# A minibinder on the loops of an acylphosphatase

The binder covers a patch of an Anaerolineae acylphosphatase where two loops lie beside a helix. One loop offers backbone groups for hydrogen bonding and leads into the helix, which bears an arginine and two tyrosines. The other presents two prolines and a tryptophan.

Target sequence: MAARSRSRQGGRSCFRAVVHGHVQGVNFRYYTCVKARTLDLVGYVRNLSRGRVEVVAQGQERSLQRLLSWLHAGPPWAHVSHVDVCWRSPEGEYQHFGVRY

Starting binder, 82 residues: SERRYLRRVLRLAARRTSSPAVRRVLREAIRVVPFMDPEDVRGMAAAPRSEFPGVLEGVPAPPGLRPPPFRLRLTEEELRLQ

Predicted complex (target, then binder):
């Protein structure tokens, strides 16, 4: 009981990231979904005002750290200047990772 | 269509580049065009030919497309991060 419960629940985290730079109109959202799904993460990516991209991701902390590292580079046409990150407790709302409009 | 145009430009760029790293990136981009959000298709299709330096110089843009007010850059250094 404790080992199974701890590994599933104790390892889950969530972050909200805001990606800055030349990050819209460069297919950022598509590649974020591909990366997040490969890492078995749930949540969403969407475009924000002022050319920013928001990413909310939930899952295993190691996978979240890999996604976050990737967000600092982005897809080939992106130029990421910085990423604001806020770590939070897991939310129970997500079943998939997808684009939110 | 912007999507058809984007695929055509990416295919021309992939044939013209002498860099294996750049070619790999362009071939991946070609494969994903059918799945791209329309806003991203428009953004990349509207990109000036100068955003693909040395690769797309002289390739004509279709009528009616306008470049964005900023430049997107693809350098070998930036491509190595992918």
């Amino acid at each position: 009981m404790a080992a199974r419960s701890r590994s599933r629940q104790g390892g889950r985290s969530c972050f909200r990231a805001v990606v800055h730079g030349h990050v819209q109109g460069v297919n950022f959202r598509y590649y974020t979904c591909v990366k997040a799904r490969t890492l078995d993460l749930v949540g969403y990516v969407r475009n924000l005002s002022r050319g920013r991209v928001e990413v909310v991701a939930q899952g295993q902390e190691r996978s979240l750290q890999r996604l976050l590292s990737w967000l600092h580079a982005g897809p080939p046409w992106a130029h990421v200047s910085h990423v604001d990150v806020c770590w939070r407790s897991p939310e129970g709302e997500y079943q998939h990772f997808g684009v939110r409009y | 269509s912007e999507r058809r145009y984007l695929r055509r430009v990416l295919r021309l760029a992939a044939r013209r580049t002498s860099s294996p790293a750049v070619r790999r990136v362009l071939r991946e981009a070609i494969r994903v065009v059918p799945f791209m959000d329309p806003e991203d298709v428009r953004g990349m299709a509207a990109a000036p030919r100068s955003e693909f330096p040395g690769v797309l110089e002289g390739v004509p843009a279709p009528p009616g497309l306008r470049p964005p007010p900023f430049r997107l850059r693809l350098t070998e250094e930036e491509l190595r991060l992918q």

All structures and binding outcomes here are computed predictions, and none has been measured.

At the start, binder Val25, Leu26, Ala29, Met44 and Phe52 surround target Trp77, while binder Val32 and Phe35 rest on target Tyr30. Binder Asp37, Glu39 and Asp40 form salt bridges with target Arg29. Each variant is built on and compared with the best design so far, called the reference. Residues belong to the binder unless marked as the target's.

## Variant 1: Asp40Pro, Phe70Trp, Leu74Arg, Glu78Ala

Besides its salt bridge, Asp40 in the third helix hydrogen-bonds to the backbone of target Gly25, Val26 and Asn27. Phe70 grazes target Gln24, and Leu74 and Glu78 have no lasting contact.

If these edits are made, predicted binding is far poorer, and the starting design remains the reference. No reliable pose emerges. Proline cannot supply the carboxylate's bonds, a plausible cause, though the other edits may contribute.

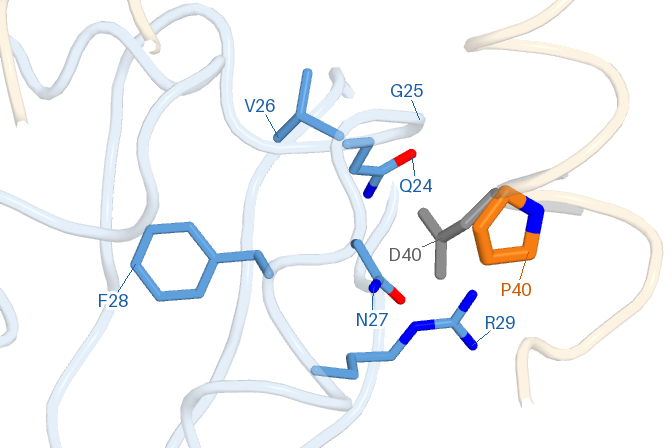
Asp40Pro laid onto the earlier pose near target Gly25, Asn27 and Arg29, with the old side chain gray, the new one orange and target residues blue. Each close-up shows one of several predicted models, with close polar atoms joined by dashes; only those that persist from model to model count as bonds in the text.

## Variant 2: Glu39Asp, Glu51Ser

In the third helix, Glu39 pairs with target Arg29 and hydrogen-bonds to target Asn47, while Glu51 has no steady partner.

The binder with both edits is predicted to outbind the reference and replaces it. The pose shifts, bringing Val55 against target Trp77, while Asp39 only brushes target Gly25 and Arg29 and Ser51 stays free. The new seating may outweigh the lost polar bonds.

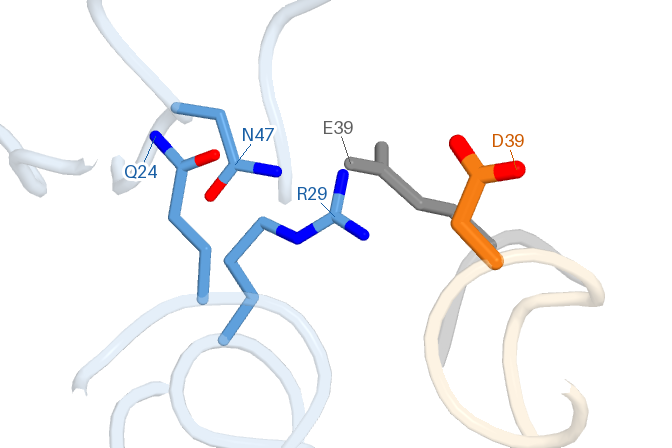
Glu39Asp beside target Gln24, Arg29 and Asn47.

## Variant 3: Glu28Trp, Met36Ile, Asp37Tyr, Leu81Met

In the loop after the second helix, Met36 lies against target Asn27, and Asp37 bonds to target Arg29 and Tyr101. Glu28 skims target Tyr31, and Leu81 is unengaged.

For this set, computed binding is far lower, and the reference stands. The binder finds no dependable placement. Trading two acids for bulky rings may both break a salt bridge and crowd the interface.

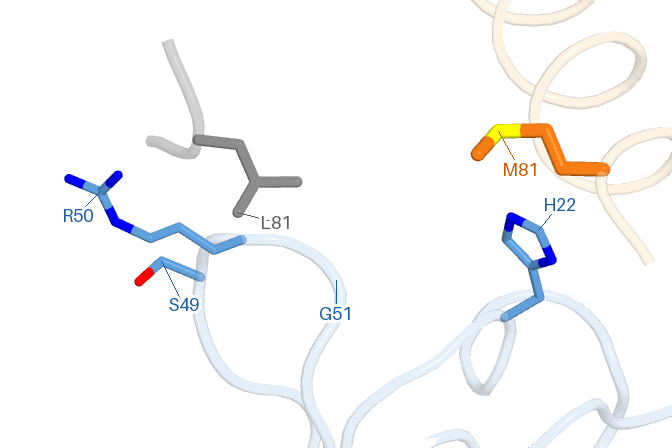
Leu81Met laid onto the earlier pose, with target His22, Ser49, Arg50 and Gly51.

## Variant 4: Glu28Thr, Val32Leu, Met36Leu, Leu81Val

Val32 in the second helix meets target Tyr30, and Met36 meets target Asn27. Glu28 scarcely reaches target Tyr31, and Leu81 has no partner.

Checked in silico, this looks like a large downgrade and is dropped. No trustworthy pose remains to explain it. One possibility is that the longer leucine at position 32 fits poorly against the target helix.

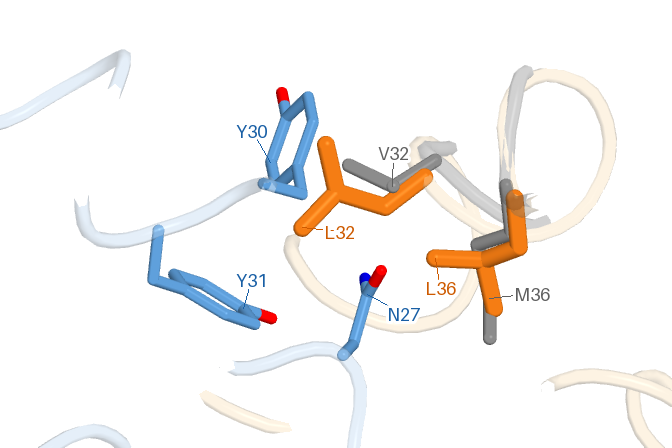
Val32Leu and Met36Leu laid onto the earlier pose by target Asn27, Tyr30 and Tyr31.

## Variant 5: Met36Thr, Phe70Asn

Both positions lie in loops. Met36 touches target Asn27, and Phe70 now has no persistent contact.

Relative to the reference, the pair strengthens the predicted association and is carried forward. Thr36 keeps the contact with target Asn27 and adds a hydrogen bond, while Phe52 gains target His22. Asn70 has no steady partner in this pose. A hydroxyl suits the target's amide, but either edit could account for the gain.

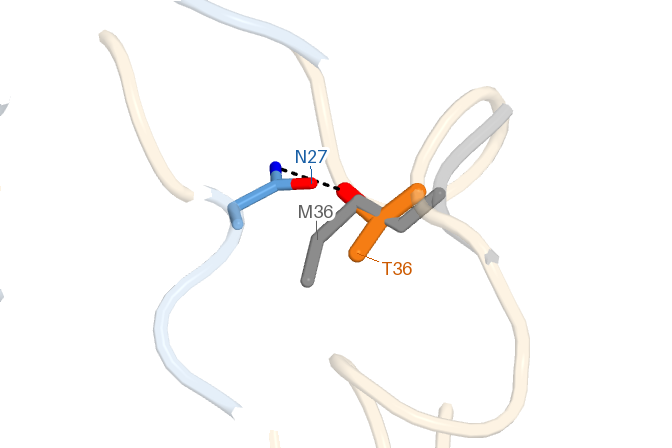
Met36Thr beside target Asn27.

## Variant 6: Pro48Val

Pro48 sits in the third helix without a lasting target contact.

If this single edit is made, binding is expected to be better, and the variant becomes the reference. In a shifted pose, Val48 and Ala47 settle on target Trp77, Phe35 on target Tyr30 and Met44 on target Asn27. Phe52 gives up its packing against target His22, Val26 and Trp77. Valine probably offers the indole a compact nonpolar partner, and removing proline may also regularize the helix.

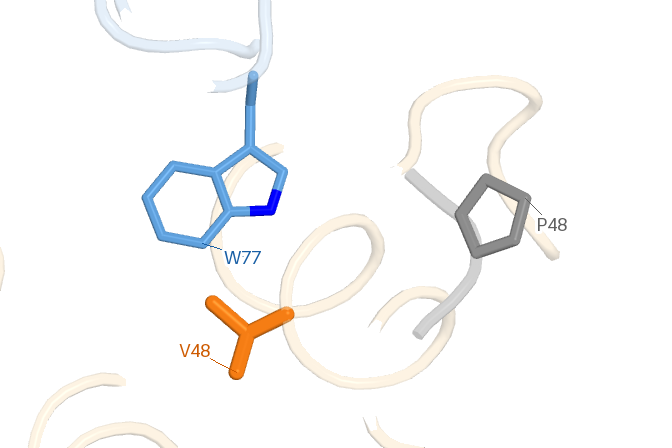
Pro48Val beside target Trp77, with the old binder laid onto the new pose.

## Variant 7: Val48Leu

Val48 rests against target Trp77, and leucine adds one carbon.

The binder with Val48Leu is predicted to underperform the reference, so valine stays. Leu48 still reaches target Trp77, but Ala47 no longer does. The longer side chain may hold the ring away from the neighboring helix surface.

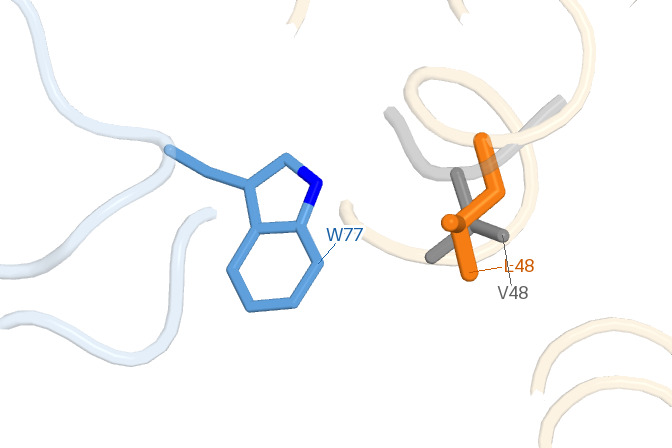
Val48Leu beside target Trp77.

## Variant 8: Ala29Gln, Met44Ile, Val55Leu, Pro68Ala

Ala29 in the second helix touches target Trp77. Met44 in the third lies against target Val26, Asn27 and Trp77 and shares a backbone hydrogen bond with target Gly25. Loop residues Val55 and Pro68 are currently unengaged.

For these edits, modelled binding is higher, and all are kept. Gln29 retains target Trp77 and adds a hydrogen bond to target Tyr31. Ile44 preserves methionine's contacts, Leu55 and Ala68 stay free, and Val25 loses target Trp77. Glutamine's reach to a polar partner is a plausible benefit, though it is not tested alone.

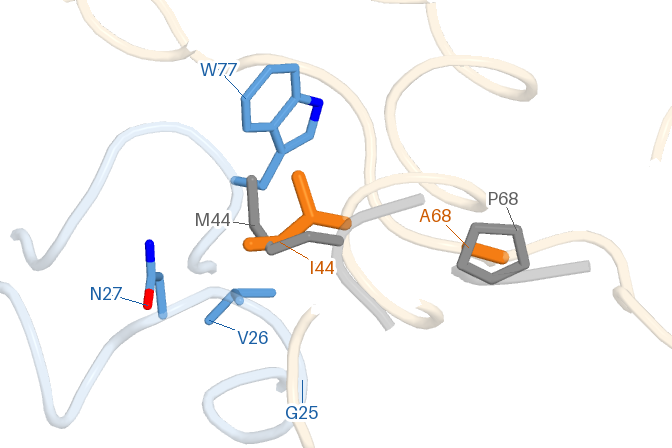
Met44Ile and Pro68Ala with target Gly25, Val26, Asn27 and Trp77.

## Variant 9: Phe35Leu, Asp40Leu, Phe52Met, Arg71Val

Phe35 leans on target Tyr30, and Asp40 bonds to target Arg29 and the backbone of target Gly25 and Asn27. Phe52 and Arg71 graze target Trp77, with Arg71 also brushing target Pro76.

In silico, this looks like a major downgrade, and the reference is retained. No credible pose is found. Leucine resembles aspartate in shape but lacks its charge and hydrogen bonding, which may be what this site requires.

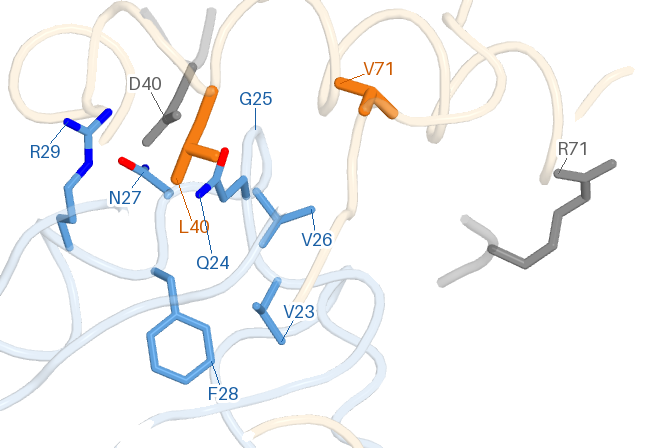
Asp40Leu and Arg71Val laid onto the earlier pose, with target Val23 through Arg29.

## Variant 10: Glu28Ala, Asp37Ser

Glu28 lightly touches target Tyr31. Asp37 forms a salt bridge with target Arg29 and both contacts and hydrogen-bonds to target Tyr101.

Relative to the reference, the pair leaves the predicted association about the same and is not adopted. Ala28 is unengaged, and Ser37 hydrogen-bonds to target Arg29. New hydrogen bonds from Asp40 to the backbone of target Val26 and from Asn70 to target His22 may offset the lost salt bridge.

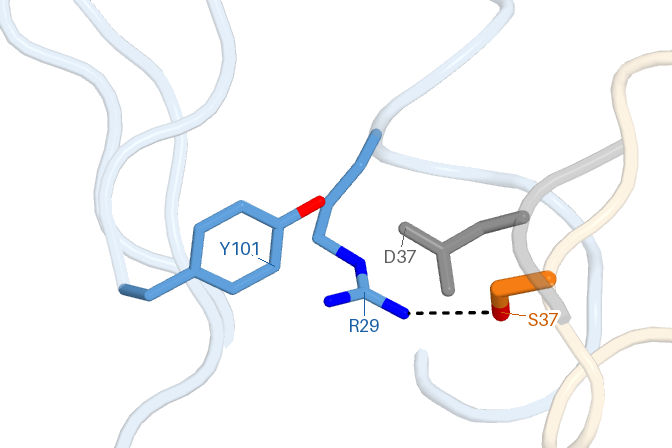
Asp37Ser beside target Arg29 and Tyr101.

## Variant 11: Ile44Leu, Leu72Met

Ile44 fits against target Val26, Asn27 and Trp77. Leu72, in the binder's long late loop, covers target Pro76 and Trp77.

If both edits are made, binding is expected to be poorer, so neither is kept. Leu44 makes the same contacts, but Met72 moves to target His22 and Leu74 takes its former place. Asn70 loses its hydrogen bond to the backbone of target Trp77, as does Arg73 with target Ala73 and Pro75. This loop rearrangement seems the likeliest cost.

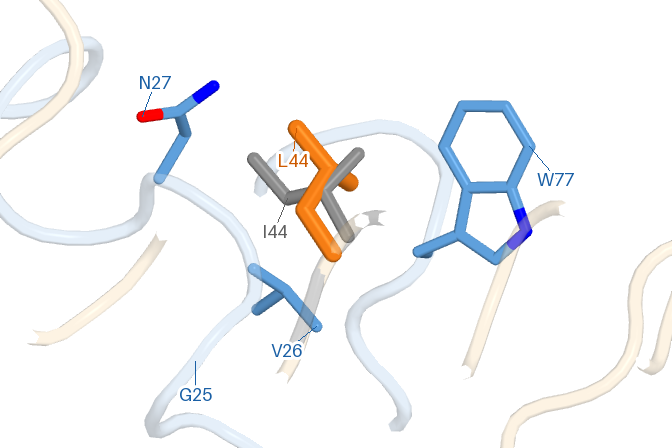
Ile44Leu with target Gly25, Val26, Asn27 and Trp77.

## Variant 12: Gln29Val, Asp40Tyr

Gln29 spans target Tyr31 and Trp77. Asp40 engages target Arg29 and the backbone of target Gly25 and Asn27.

The binder with these edits is predicted to fall far below the reference and is set aside. Its placement is unresolved. Valine cannot make glutamine's side-chain hydrogen bond, and the uncharged tyrosine is probably too large for aspartate's niche.

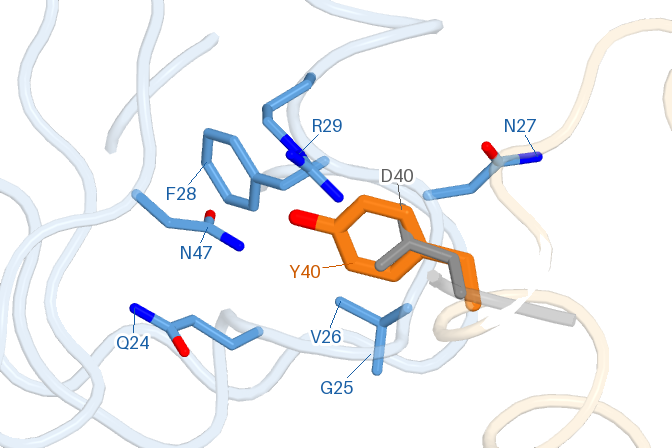
Asp40Tyr laid onto the earlier pose near target Gly25, Asn27, Arg29 and Asn47.

## Variant 13: Asp37Gln, Ala47Met, Pro69Asn, Arg71Tyr

Asp37 bonds to target Arg29 and Tyr101, Ala47 meets target Trp77, and Pro69 rests on target His22. Arg71 skims target Pro76 and Trp77.

For this combination, predicted binding is much lower, and the reference holds. Gln37 keeps both neighbors but loses the salt bridge, Met47 still meets target Trp77, and Asn69 hardly reaches target His22. Bonds also appear, between the Tyr71 backbone and target His79, Glu28 and target Tyr31, and Asp39 and target Arg29 and Asn47. These mixed changes do not explain so large a loss.

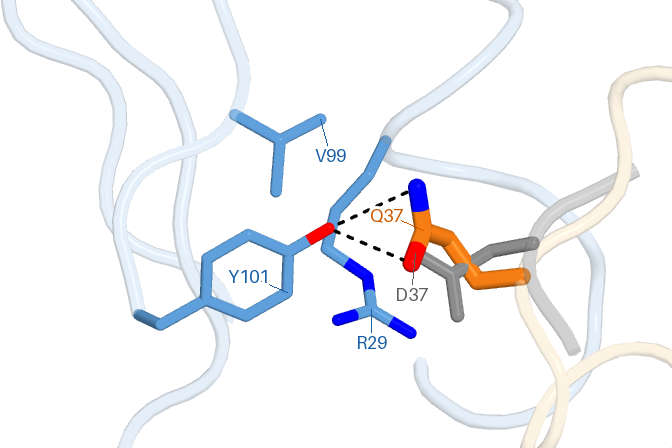
Asp37Gln with target Arg29, Val99 and Tyr101.

## Variant 14: Asn70Phe, Thr75Ser

In the late loop, Asn70 hydrogen-bonds to the backbone of target Trp77, while Thr75 has no steady partner.

Checked computationally, the pair looks like a large downgrade and is discarded. Phe70 lies instead against target His22, Val26 and His79, Pro69 loses target His22, and Ser75 stays free. Nonpolar bulk seems a poor substitute for an amide that can pin the loop to the target backbone.

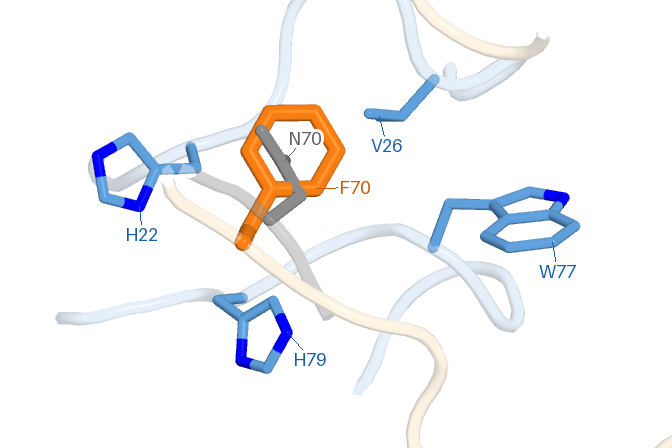
Asn70Phe among target His22, Val26, Trp77 and His79.

## Variant 15: Phe35Trp, Thr36Met, Gly54Ala, Thr75Ser

Phe35 ends the second helix against target Tyr30, and Thr36 hydrogen-bonds to target Asn27. Loop residues Gly54 and Thr75 make no lasting contact.

Relative to the reference, these edits strengthen the modelled association and are carried forward. Trp35 keeps target Tyr30, Met36 touches target Asn27 without the hydrogen bond, and Ala54 and Ser75 are unengaged. Val25 regains target Trp77, Asp39 pairs with target Arg29, and Asp40 bonds to the backbone of target Val26. Val32 loses target Tyr31, and Ile44 loses target Asn27. The broader ring may improve the fit, although no edit is isolated, and threonine's hydrogen bond appears dispensable here.

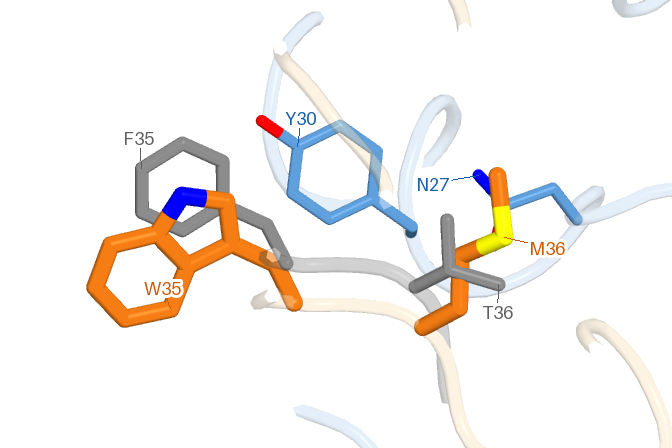
Thr36Met and Phe35Trp beside target Asn27 and Tyr30.

## Variant 16: Asp37Ser, Asp39Asn, Asp40Ser, Ala47Val

All three aspartates pair with target Arg29. Asp37 also bonds to target Tyr101 and Asp40 to the backbone of target Gly25 through Asn27, while Ala47 touches target Trp77.

If these edits are made, binding is expected to be far poorer, and the reference is unchanged. No convincing pose results. Since Asp37Ser is tolerated in variant 10, losing Asp40 or the whole cluster's charge is a likelier cause, though Val47 could contribute.

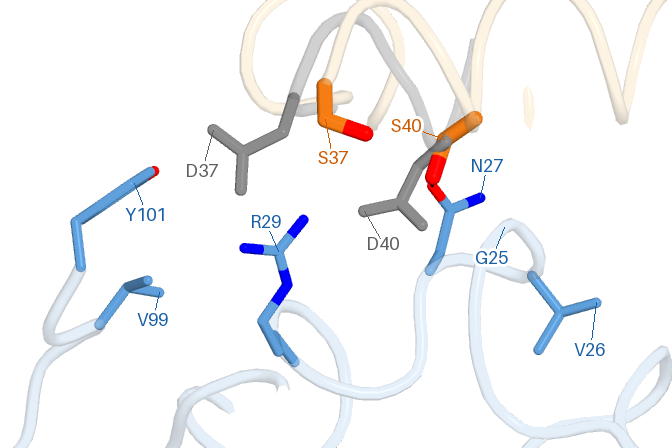
Asp40Ser and Asp37Ser with target Gly25, Asn27, Arg29 and Tyr101.

## Variant 17: Asp39Pro, Asn70Gln

Asp39 pairs with target Arg29. Asn70 hydrogen-bonds to the backbone of target His22 and Trp77 and lies against the latter.

The binder with this pair is predicted to underperform the reference and is not kept. Pro39 merely grazes target Gly25, and Gln70 touches target His22 and His79 without the backbone bonds. Packing is lost between Val25 and target Trp77, Asp37 and target Arg29, and Pro69 and target His22. Both the missing charge and an overlong amide side chain may matter.

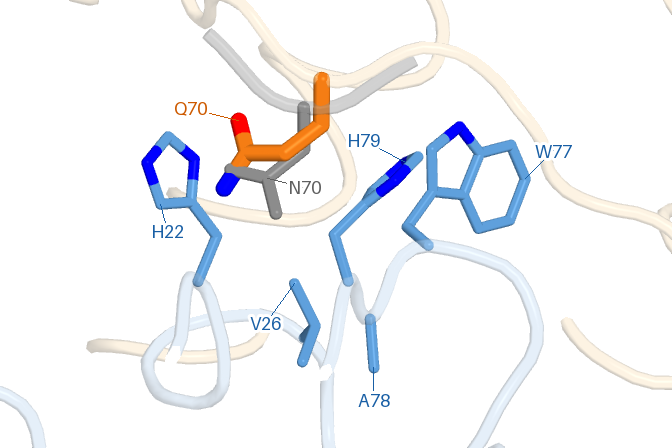
Asn70Gln with target His22, Trp77 and His79.

## The resulting design

Variant 15 is the best overall, with far better predicted binding than the start and a confidently modelled interface.

Final sequence: SERRYLRRVLRLAARRTSSPAVRRVLREQIRVVPWMDPDDVRGIAAAVRSSFPALLEGVPAPPGLRPAPNRLRLSEEELRLQ

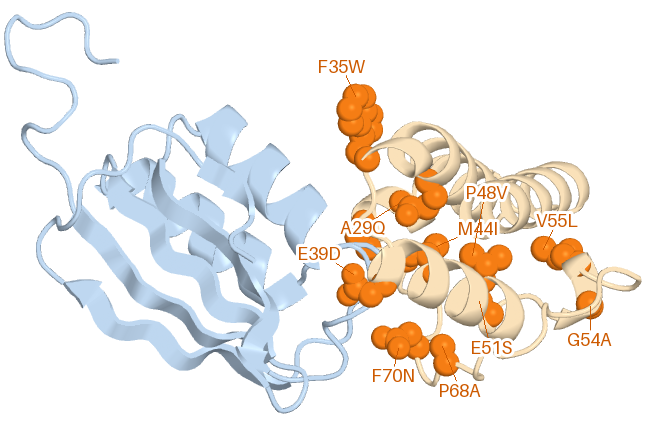
The whole final complex, with the target pale blue, the binder pale orange and side chains that differ from the start as orange spheres.

## What this target wants from a binder

The predictions favor aspartate at binder position 40, where a short carboxylate reaches both target Arg29 and the backbone of target Gly25 through Asn27. Every variant replacing it loses a reliable pose, although each carries other edits. Asp37 and Asp39 add charge around the same arginine, and position 37 can tolerate serine.

Around target Trp77, they favor closely fitted nonpolar side chains: Val25, Leu26, Ile44, Ala47, Val48 and Leu72. Only position 48 is tested alone, and there valine is preferred to proline and leucine. Val32 and an aromatic residue at 35 cover target Tyr30, while Gln29 supplies a polar partner for target Tyr31. In the late loop, Asn70 and Arg73 hydrogen-bond to the target backbone.

The predictions argue against replacing Asp40, neutralizing the acidic cluster or lengthening Val48. On the evidence of combined edits, they also disfavor larger residues at position 70 and changes that pull the late loop off its backbone partners.